Target, a Streptococcus chemotaxis protein: MKFNTFLIAGLLTASAVLLYEKKDRVIAQLSETKNSIDGIQTSLANIKKNIDIIQSQQHILKNLNQELSYKGHVFNNEIQAHINEIKNISAKYQTTDK

Starting design, a 78-residue minibinder: SAALTRIIKALTLIDANAAKIEKNTTKIMKNAKGKKGGKEIIKAAKRIIKSTKGFRVSVKAFKATVLRLRAEEEAQNN

Folding the sequences together gives this model.
Amino acid sequence: MKFNTFLIAGLLTASAVLLYEKKDRVIAQLSETKNSIDGIQTSLANIKKNIDIIQSQQHILKNLNQELSYKGHVFNNEIQAHINEIKNISAKYQTTDK
Amino acid sequence: SAALTRIIKALTLIDANAAKIEKNTTKIMKNAKGKKGGKEIIKAAKRIIKSTKGFRVSVKAFKATVLRLRAEEEAQNN
């Protein structure tokens, strides 16, 4: 009886350690990708801020402001679509691993 | 001319931030290699790189235009 109790406690302890290690690796992997996505979002916001600065010089570069604003909008929409695709794929395989 | 210089600085920062998007997207591709769904993530990330490079070409062309306008303005002021 005591021998079986040690074996059961050992299995529960090893299982808990394996679950914590797997959780840490998944969190680290998600964290690295999330940090890269957050960096991309920050860079997109900085691009928009600087396009807005250029637009405030409207009287000098009317055609440039319109063209850059359009290209910036298209660029942002394309990046957001592909970022959302990456987020969805990552979430799908996180759920599938259960 | 101060306005043109401010525009050139902003275009430089736009290009620098687009370069950071390429760097962070490359990190996403490296982290996705060999993982479930990694090939699909890498495909989407390559589309980000392609779109970013196209945008940077446009930004550099705009910067060259503004640099030329500033040089022409400075020549007329002499």

The site was a long, mostly helical surface rich in isoleucine and leucine. The binder's first helix ran along the target from Ile60 to Glu32, and its second returned past target Ile86, Phe75 and Leu64. All structures and binding outcomes here were computed, and none was measured.

In each step, substitutions were made in the parent sequence, meaning the best design so far.

## Step 1: Both ends of the binder

Leu4 went to Tyr, Leu11 to Ser and Val66 to Ser. The old residues had rested against target Ile60, Ile54 and Leu61, respectively. Predicted binding was better than the starting design's, and this variant became the parent sequence.

Tyr4 reached both Ile60 and Leu61, while the serines only grazed their partners. The broad ring may have covered this hydrophobic patch better, though the three effects could not be separated.

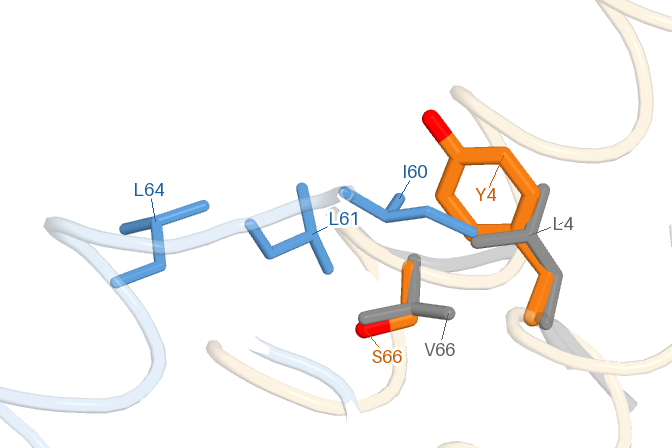
Leu4 to Tyr and Val66 to Ser near target Ile60, Leu61 and Leu64, with old side chains gray, new ones orange and target residues blue. In every panel, a dashed line is a polar contact in that particular model; the text follows the consensus of the predictions, so the two can differ.

## Step 2: Three light contacts

Ser11 went to Glu, Lys35 to Val and Val59 to Glu, replacing residues that had skimmed target Ile54, Gln29 and Leu68, respectively. I'd call this set a predicted loser for binding.

All three contacts stayed faint, and binder Phe62 lost target Ile54 and Asn65. Placing carboxylates beside hydrophobic side chains may have been costly.

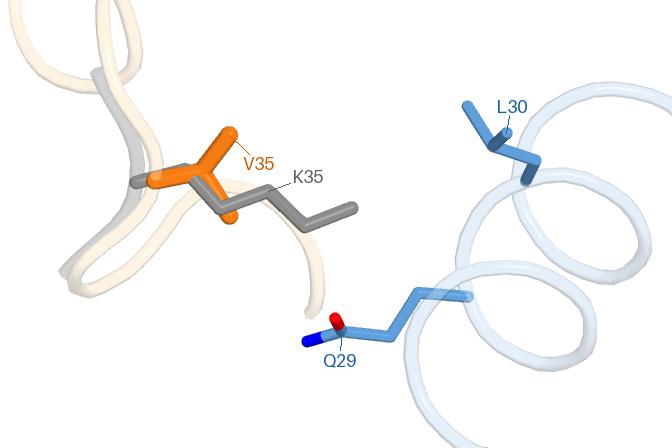
Lys35 to Val beside target Gln29 and Leu30.

## Step 3: Position 21

Ile21, nestled among target Ile40, Ser43, Leu44 and Phe75, went to Phe. The prediction flagged a possible large loss of affinity.

The complex could not be modelled reliably, so no new contacts could be read. A rigid ring was probably too big for a space that isoleucine already filled.

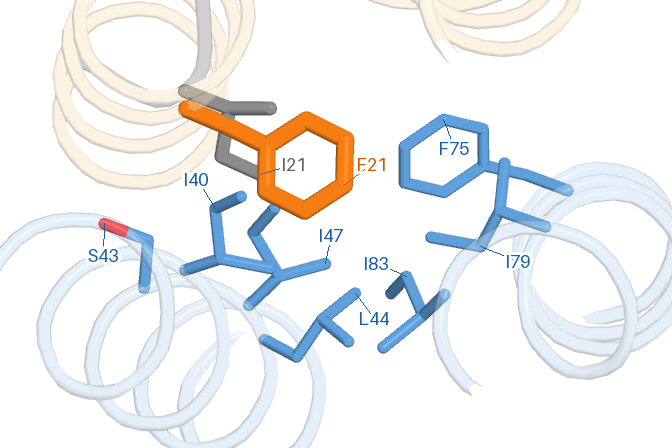
Ile21 to Phe among target Ile40, Ser43, Leu44 and Phe75.

## Step 4: Position 52

Thr52, which lay against target Phe75, went to Ile. For this binder, the substitution greatly hindered predicted binding.

Ile52 still met Phe75, and the contacts did not explain the drop. The longer side chain may have crowded a tight spot.

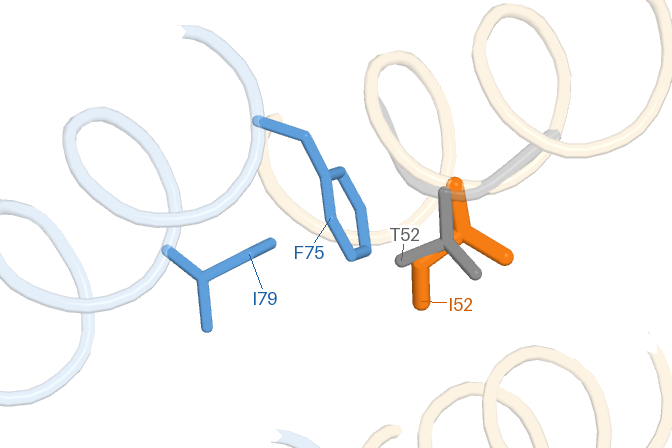
Thr52 to Ile beside target Phe75 and Ile79.

## Step 5: Positions 4, 12 and 41

Tyr4 went back to Leu, Thr12 to Ile and Ile41 to Leu. Tyr4 had covered target Ile60 and Leu61, Thr12 had no consistent partner, and Ile41 had met target Ile86 and Ile89. Together, the substitutions appeared to disfavor modelled binding strongly.

Both leucines kept those partners, and Ile12 found none. Losing the ring or reshaping position 41 could have mattered, but the contacts pointed to no clear cause.

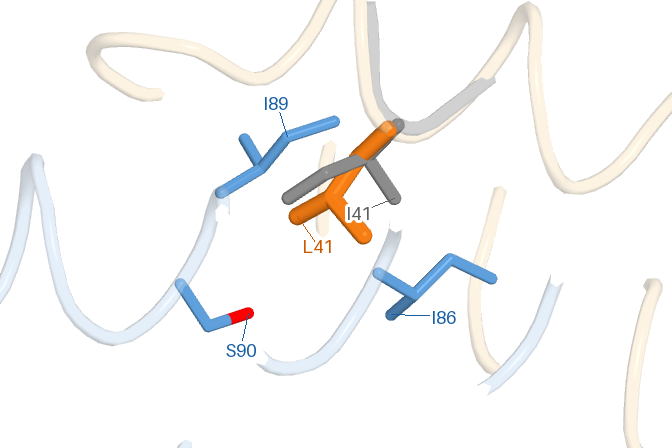
Ile41 to Leu near target Ile86, Ile89 and Ser90.

## Step 6: Position 3

Ala3, which sat against target Ile60, went to Val. The computed result was a loss in binding relative to the parent sequence.

Val3 met target Gln57 instead, and binder Ala10 lost target Ile53. Valine's branching, less comfortable in a helix, may have nudged this end out of position.

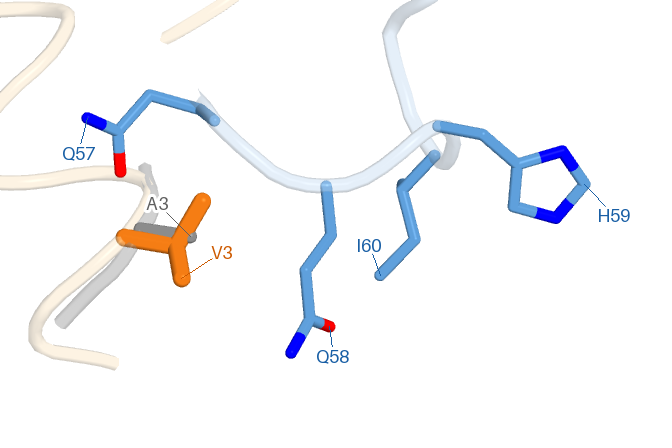
Ala3 to Val beside target Gln57, Gln58, His59 and Ile60.

## Step 7: Position 51

Ser51, hydrogen-bonded to target Glu78, went to Phe. Predicted binding was on par with the parent sequence, which was kept.

The ring lay against target Phe75, Glu78 and His82. Its added surface may have just offset the lost hydrogen bond.

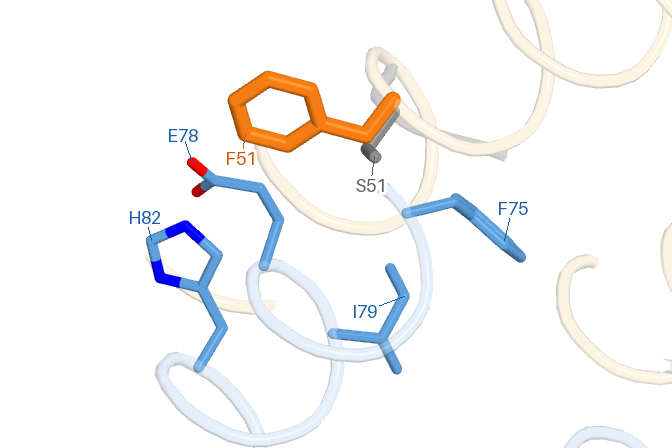
Ser51 to Phe near target Phe75, Glu78, Ile79 and His82.

## Step 8: Position 13

Leu13, which leaned on target Asn50, went to Ile. I'd call this neutral for predicted binding, and it was not kept.

Ile13 made the same contact, suggesting that the exact branching mattered little here.

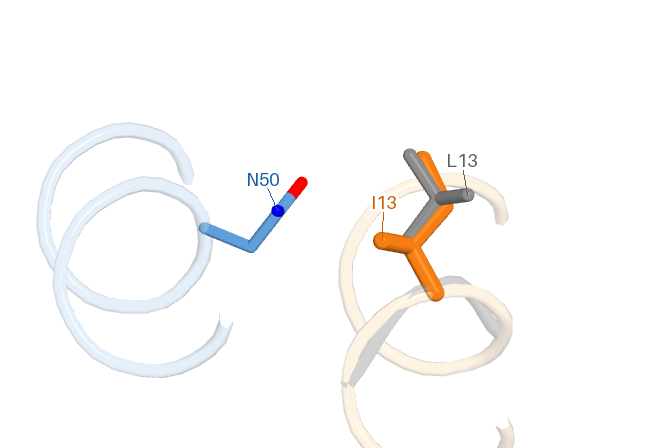
Leu13 to Ile beside target Asn50.

## Step 9: Positions 7 and 18

Ile7 went to Leu and Ala18 to Leu. Ile7 had touched target Gln57, while Ala18 had scarcely reached target Ile47. The prediction flagged a possible large gain in affinity, and this variant became the parent sequence.

Leu7 met target Ile54, Gln57, Ile60 and Leu61, and Leu18 bridged target Ile47 and Phe75. Both plausibly filled hydrophobic gaps, one through a different shape and the other through greater length, but neither substitution was tested alone.

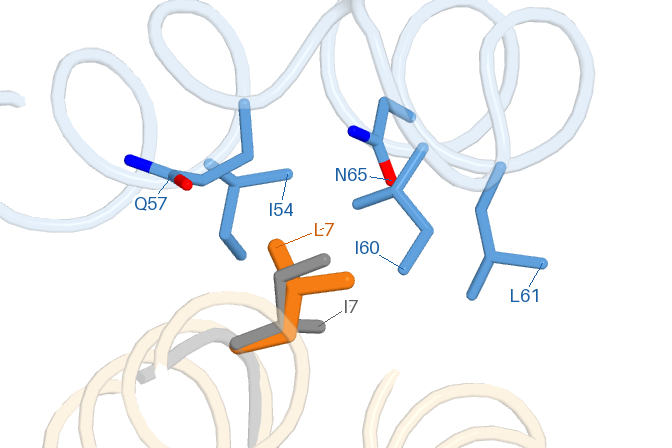
Ile7 to Leu among target Ile54, Gln57, Ile60 and Leu61.

## Step 10: Position 7

Leu7, seated among target Ile54, Gln57, Ile60 and Leu61, went to Thr. This substitution severely hindered predicted binding.

Thr7 only brushed the first three and lost Leu61. A short, polar side chain probably left this largely hydrophobic pocket underfilled.

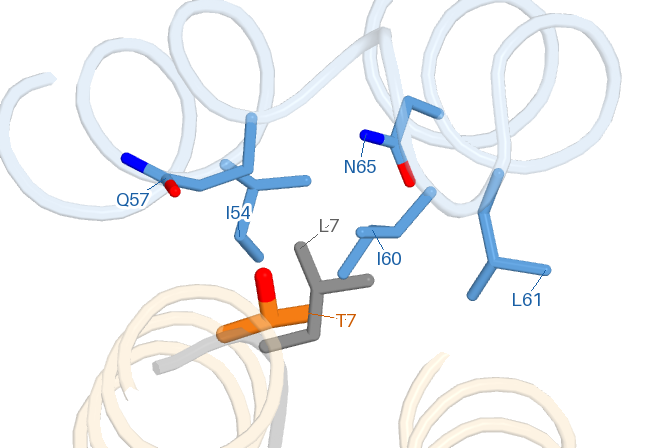
Leu7 to Thr among target Ile54, Gln57, Ile60 and Leu61.

## Step 11: Position 62

Phe62, in contact with target Ile54, Leu64, Asn65 and Leu68, went to His. Taken on its own, this appeared to favor modelled binding, and it entered the parent sequence.

His62 gave up Ile54, kept both leucines and hydrogen-bonded to Asn65. Histidine offers a flat ring with polar nitrogens, which likely suited this mixed patch.

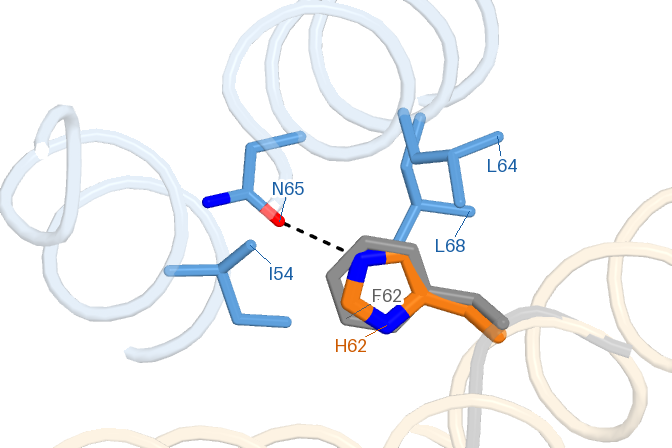
Phe62 to His near target Ile54, Leu64, Asn65 and Leu68.

## Step 12: Positions 10 and 13

Ala10 went to Ile and Leu13 to Asp. Both had touched target Asn50, and Ala10 had also met target Ile53 and Ile54. The computed result was a large loss in binding relative to the parent sequence.

Ile10 kept those partners, but Asp13 hardly reached Asn50, and binder Leu7 lost target Ile60. Bulk at position 10 may have wedged the helices apart, or aspartate may have weakened the binder's helix.

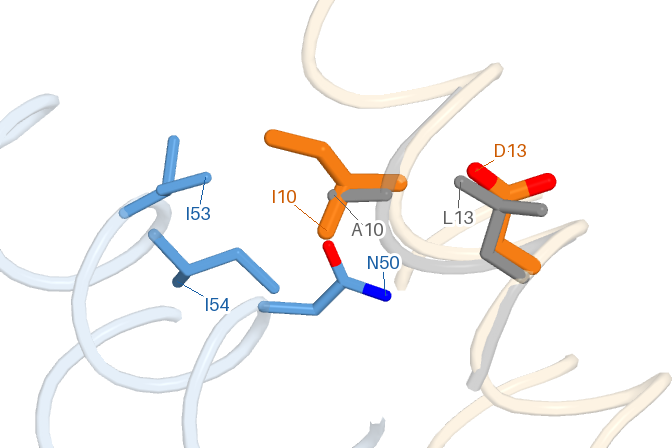
Ala10 to Ile and Leu13 to Asp near target Asn50, Ile53 and Ile54.

## Step 13: Around the loop

Lys27 went to Leu and Lys35 to Asn. The lysines had only grazed target Ser36 and Gln29, respectively. Predicted binding matched that of the parent sequence, which stayed unchanged.

Leu27 remained peripheral, while Asn35 hydrogen-bonded to Gln29. Such a bond at the rim may add little because water competes for it.

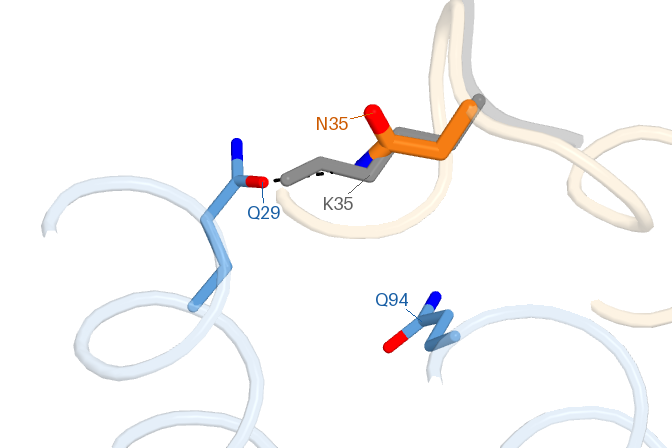
Lys35 to Asn with target Gln29 and Gln94.

## Step 14: Position 52 again

Thr52, still against target Phe75, went to Val. I'd call this a draw for predicted binding, and threonine stayed.

Val52 kept the contact. Valine is about threonine's size, whereas the isoleucine of step 4 was larger, so size probably mattered more than polarity, although the parent sequence had changed in between.

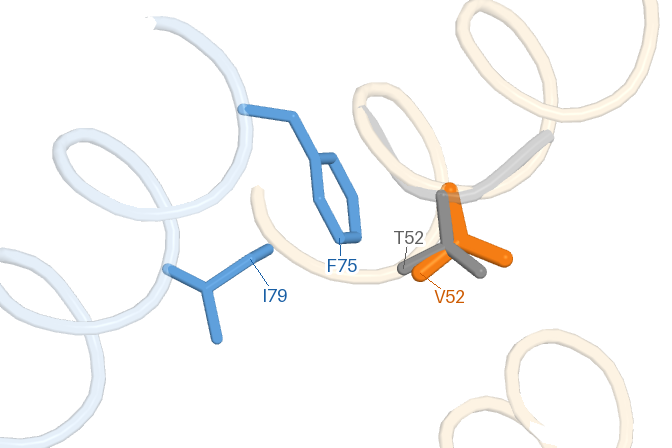
Thr52 to Val beside target Phe75 and Ile79.

## Step 15: Positions 13, 18 and 59

Leu13 went to Phe, Leu18 to Tyr and Val59 to Arg. On the target, Leu13 had touched Asn50, Leu18 had spanned Ile47 and Phe75, and Val59 had skimmed Leu68. The prediction flagged a possible steep fall in affinity.

Phe13 kept Asn50 and Arg59 settled against Leu68, but Tyr18 lost Phe75, and binder Ala3 and Tyr4 lost target Ile60. A poor fit for Tyr18 was plausible, though the other substitutions could have contributed.

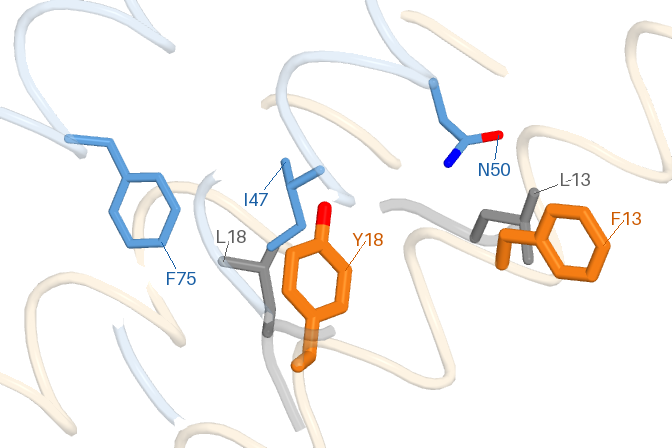
Leu18 to Tyr and Leu13 to Phe near target Ile47, Asn50 and Phe75.

## Step 16: Position 44

Ala44, which faced target Glu85 and Ile86, went to Phe. The substitution was predicted to be binding-neutral and was not kept.

Phe44 also reached target His82 and Ile89, while binder Asn31 lost its hydrogen bond to target Glu32. There seemed to be room for a ring, but no net reward.

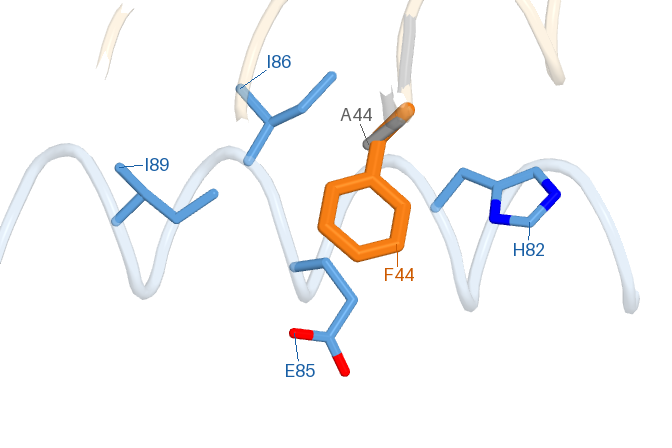
Ala44 to Phe near target His82, Glu85, Ile86 and Ile89.

## What the predictions favored

The best design came from step 11: SAAYTRLIKASTLIDANLAKIEKNTTKIMKNAKGKKGGKEIIKAAKRIIKSTKGFRVSVKAHKATSLRLRAEEEAQNN

It carried Tyr4, Leu7, Ser11, Leu18, His62 and Ser66. Its interface was confidently modelled, and its predicted binding was far better than the starting design's.

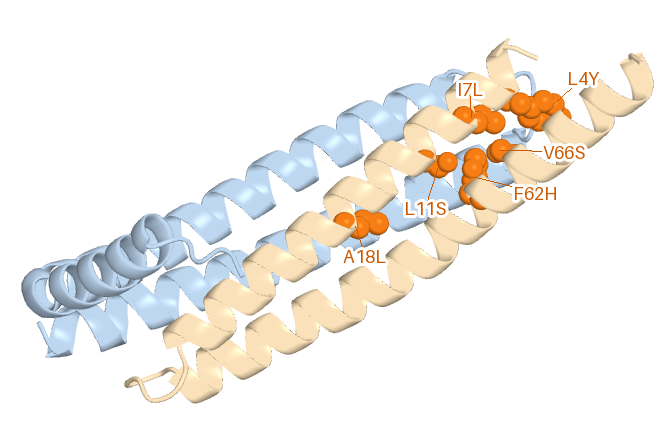
The final complex, with the target pale blue, the binder pale orange and side chains differing from the start as orange spheres.

The predictions favored well-fitted aliphatic side chains along the target's hydrophobic stripe: binder Leu7 against target Ile54 and Ile60, Leu18 across Ile47 and Phe75, and Ile21 among Ile40, Leu44 and Phe75. Binder Ile14, Ile28, Ile48 and Phe55 also lined the interface but were never varied. At position 62, the predictions preferred a polar ring that could lie against target Leu64 and Leu68 while bonding to Asn65. Tyr4 seemed to suit target Ile60 and Leu61, though it was never tested alone.

The predictions argued against a short polar residue at binder position 7, a ring at 21, and anything larger than Ala at 3 or than Thr or Val at 52. Bulk at 10, tyrosine at 18 and acidic residues at 11, 13 or 59 were suspect only as parts of combinations. Extra contacts at 35, 44 and 51 brought no predicted gain, so the target seemed to reward a close fit in its hydrophobic pockets more than added contact around them.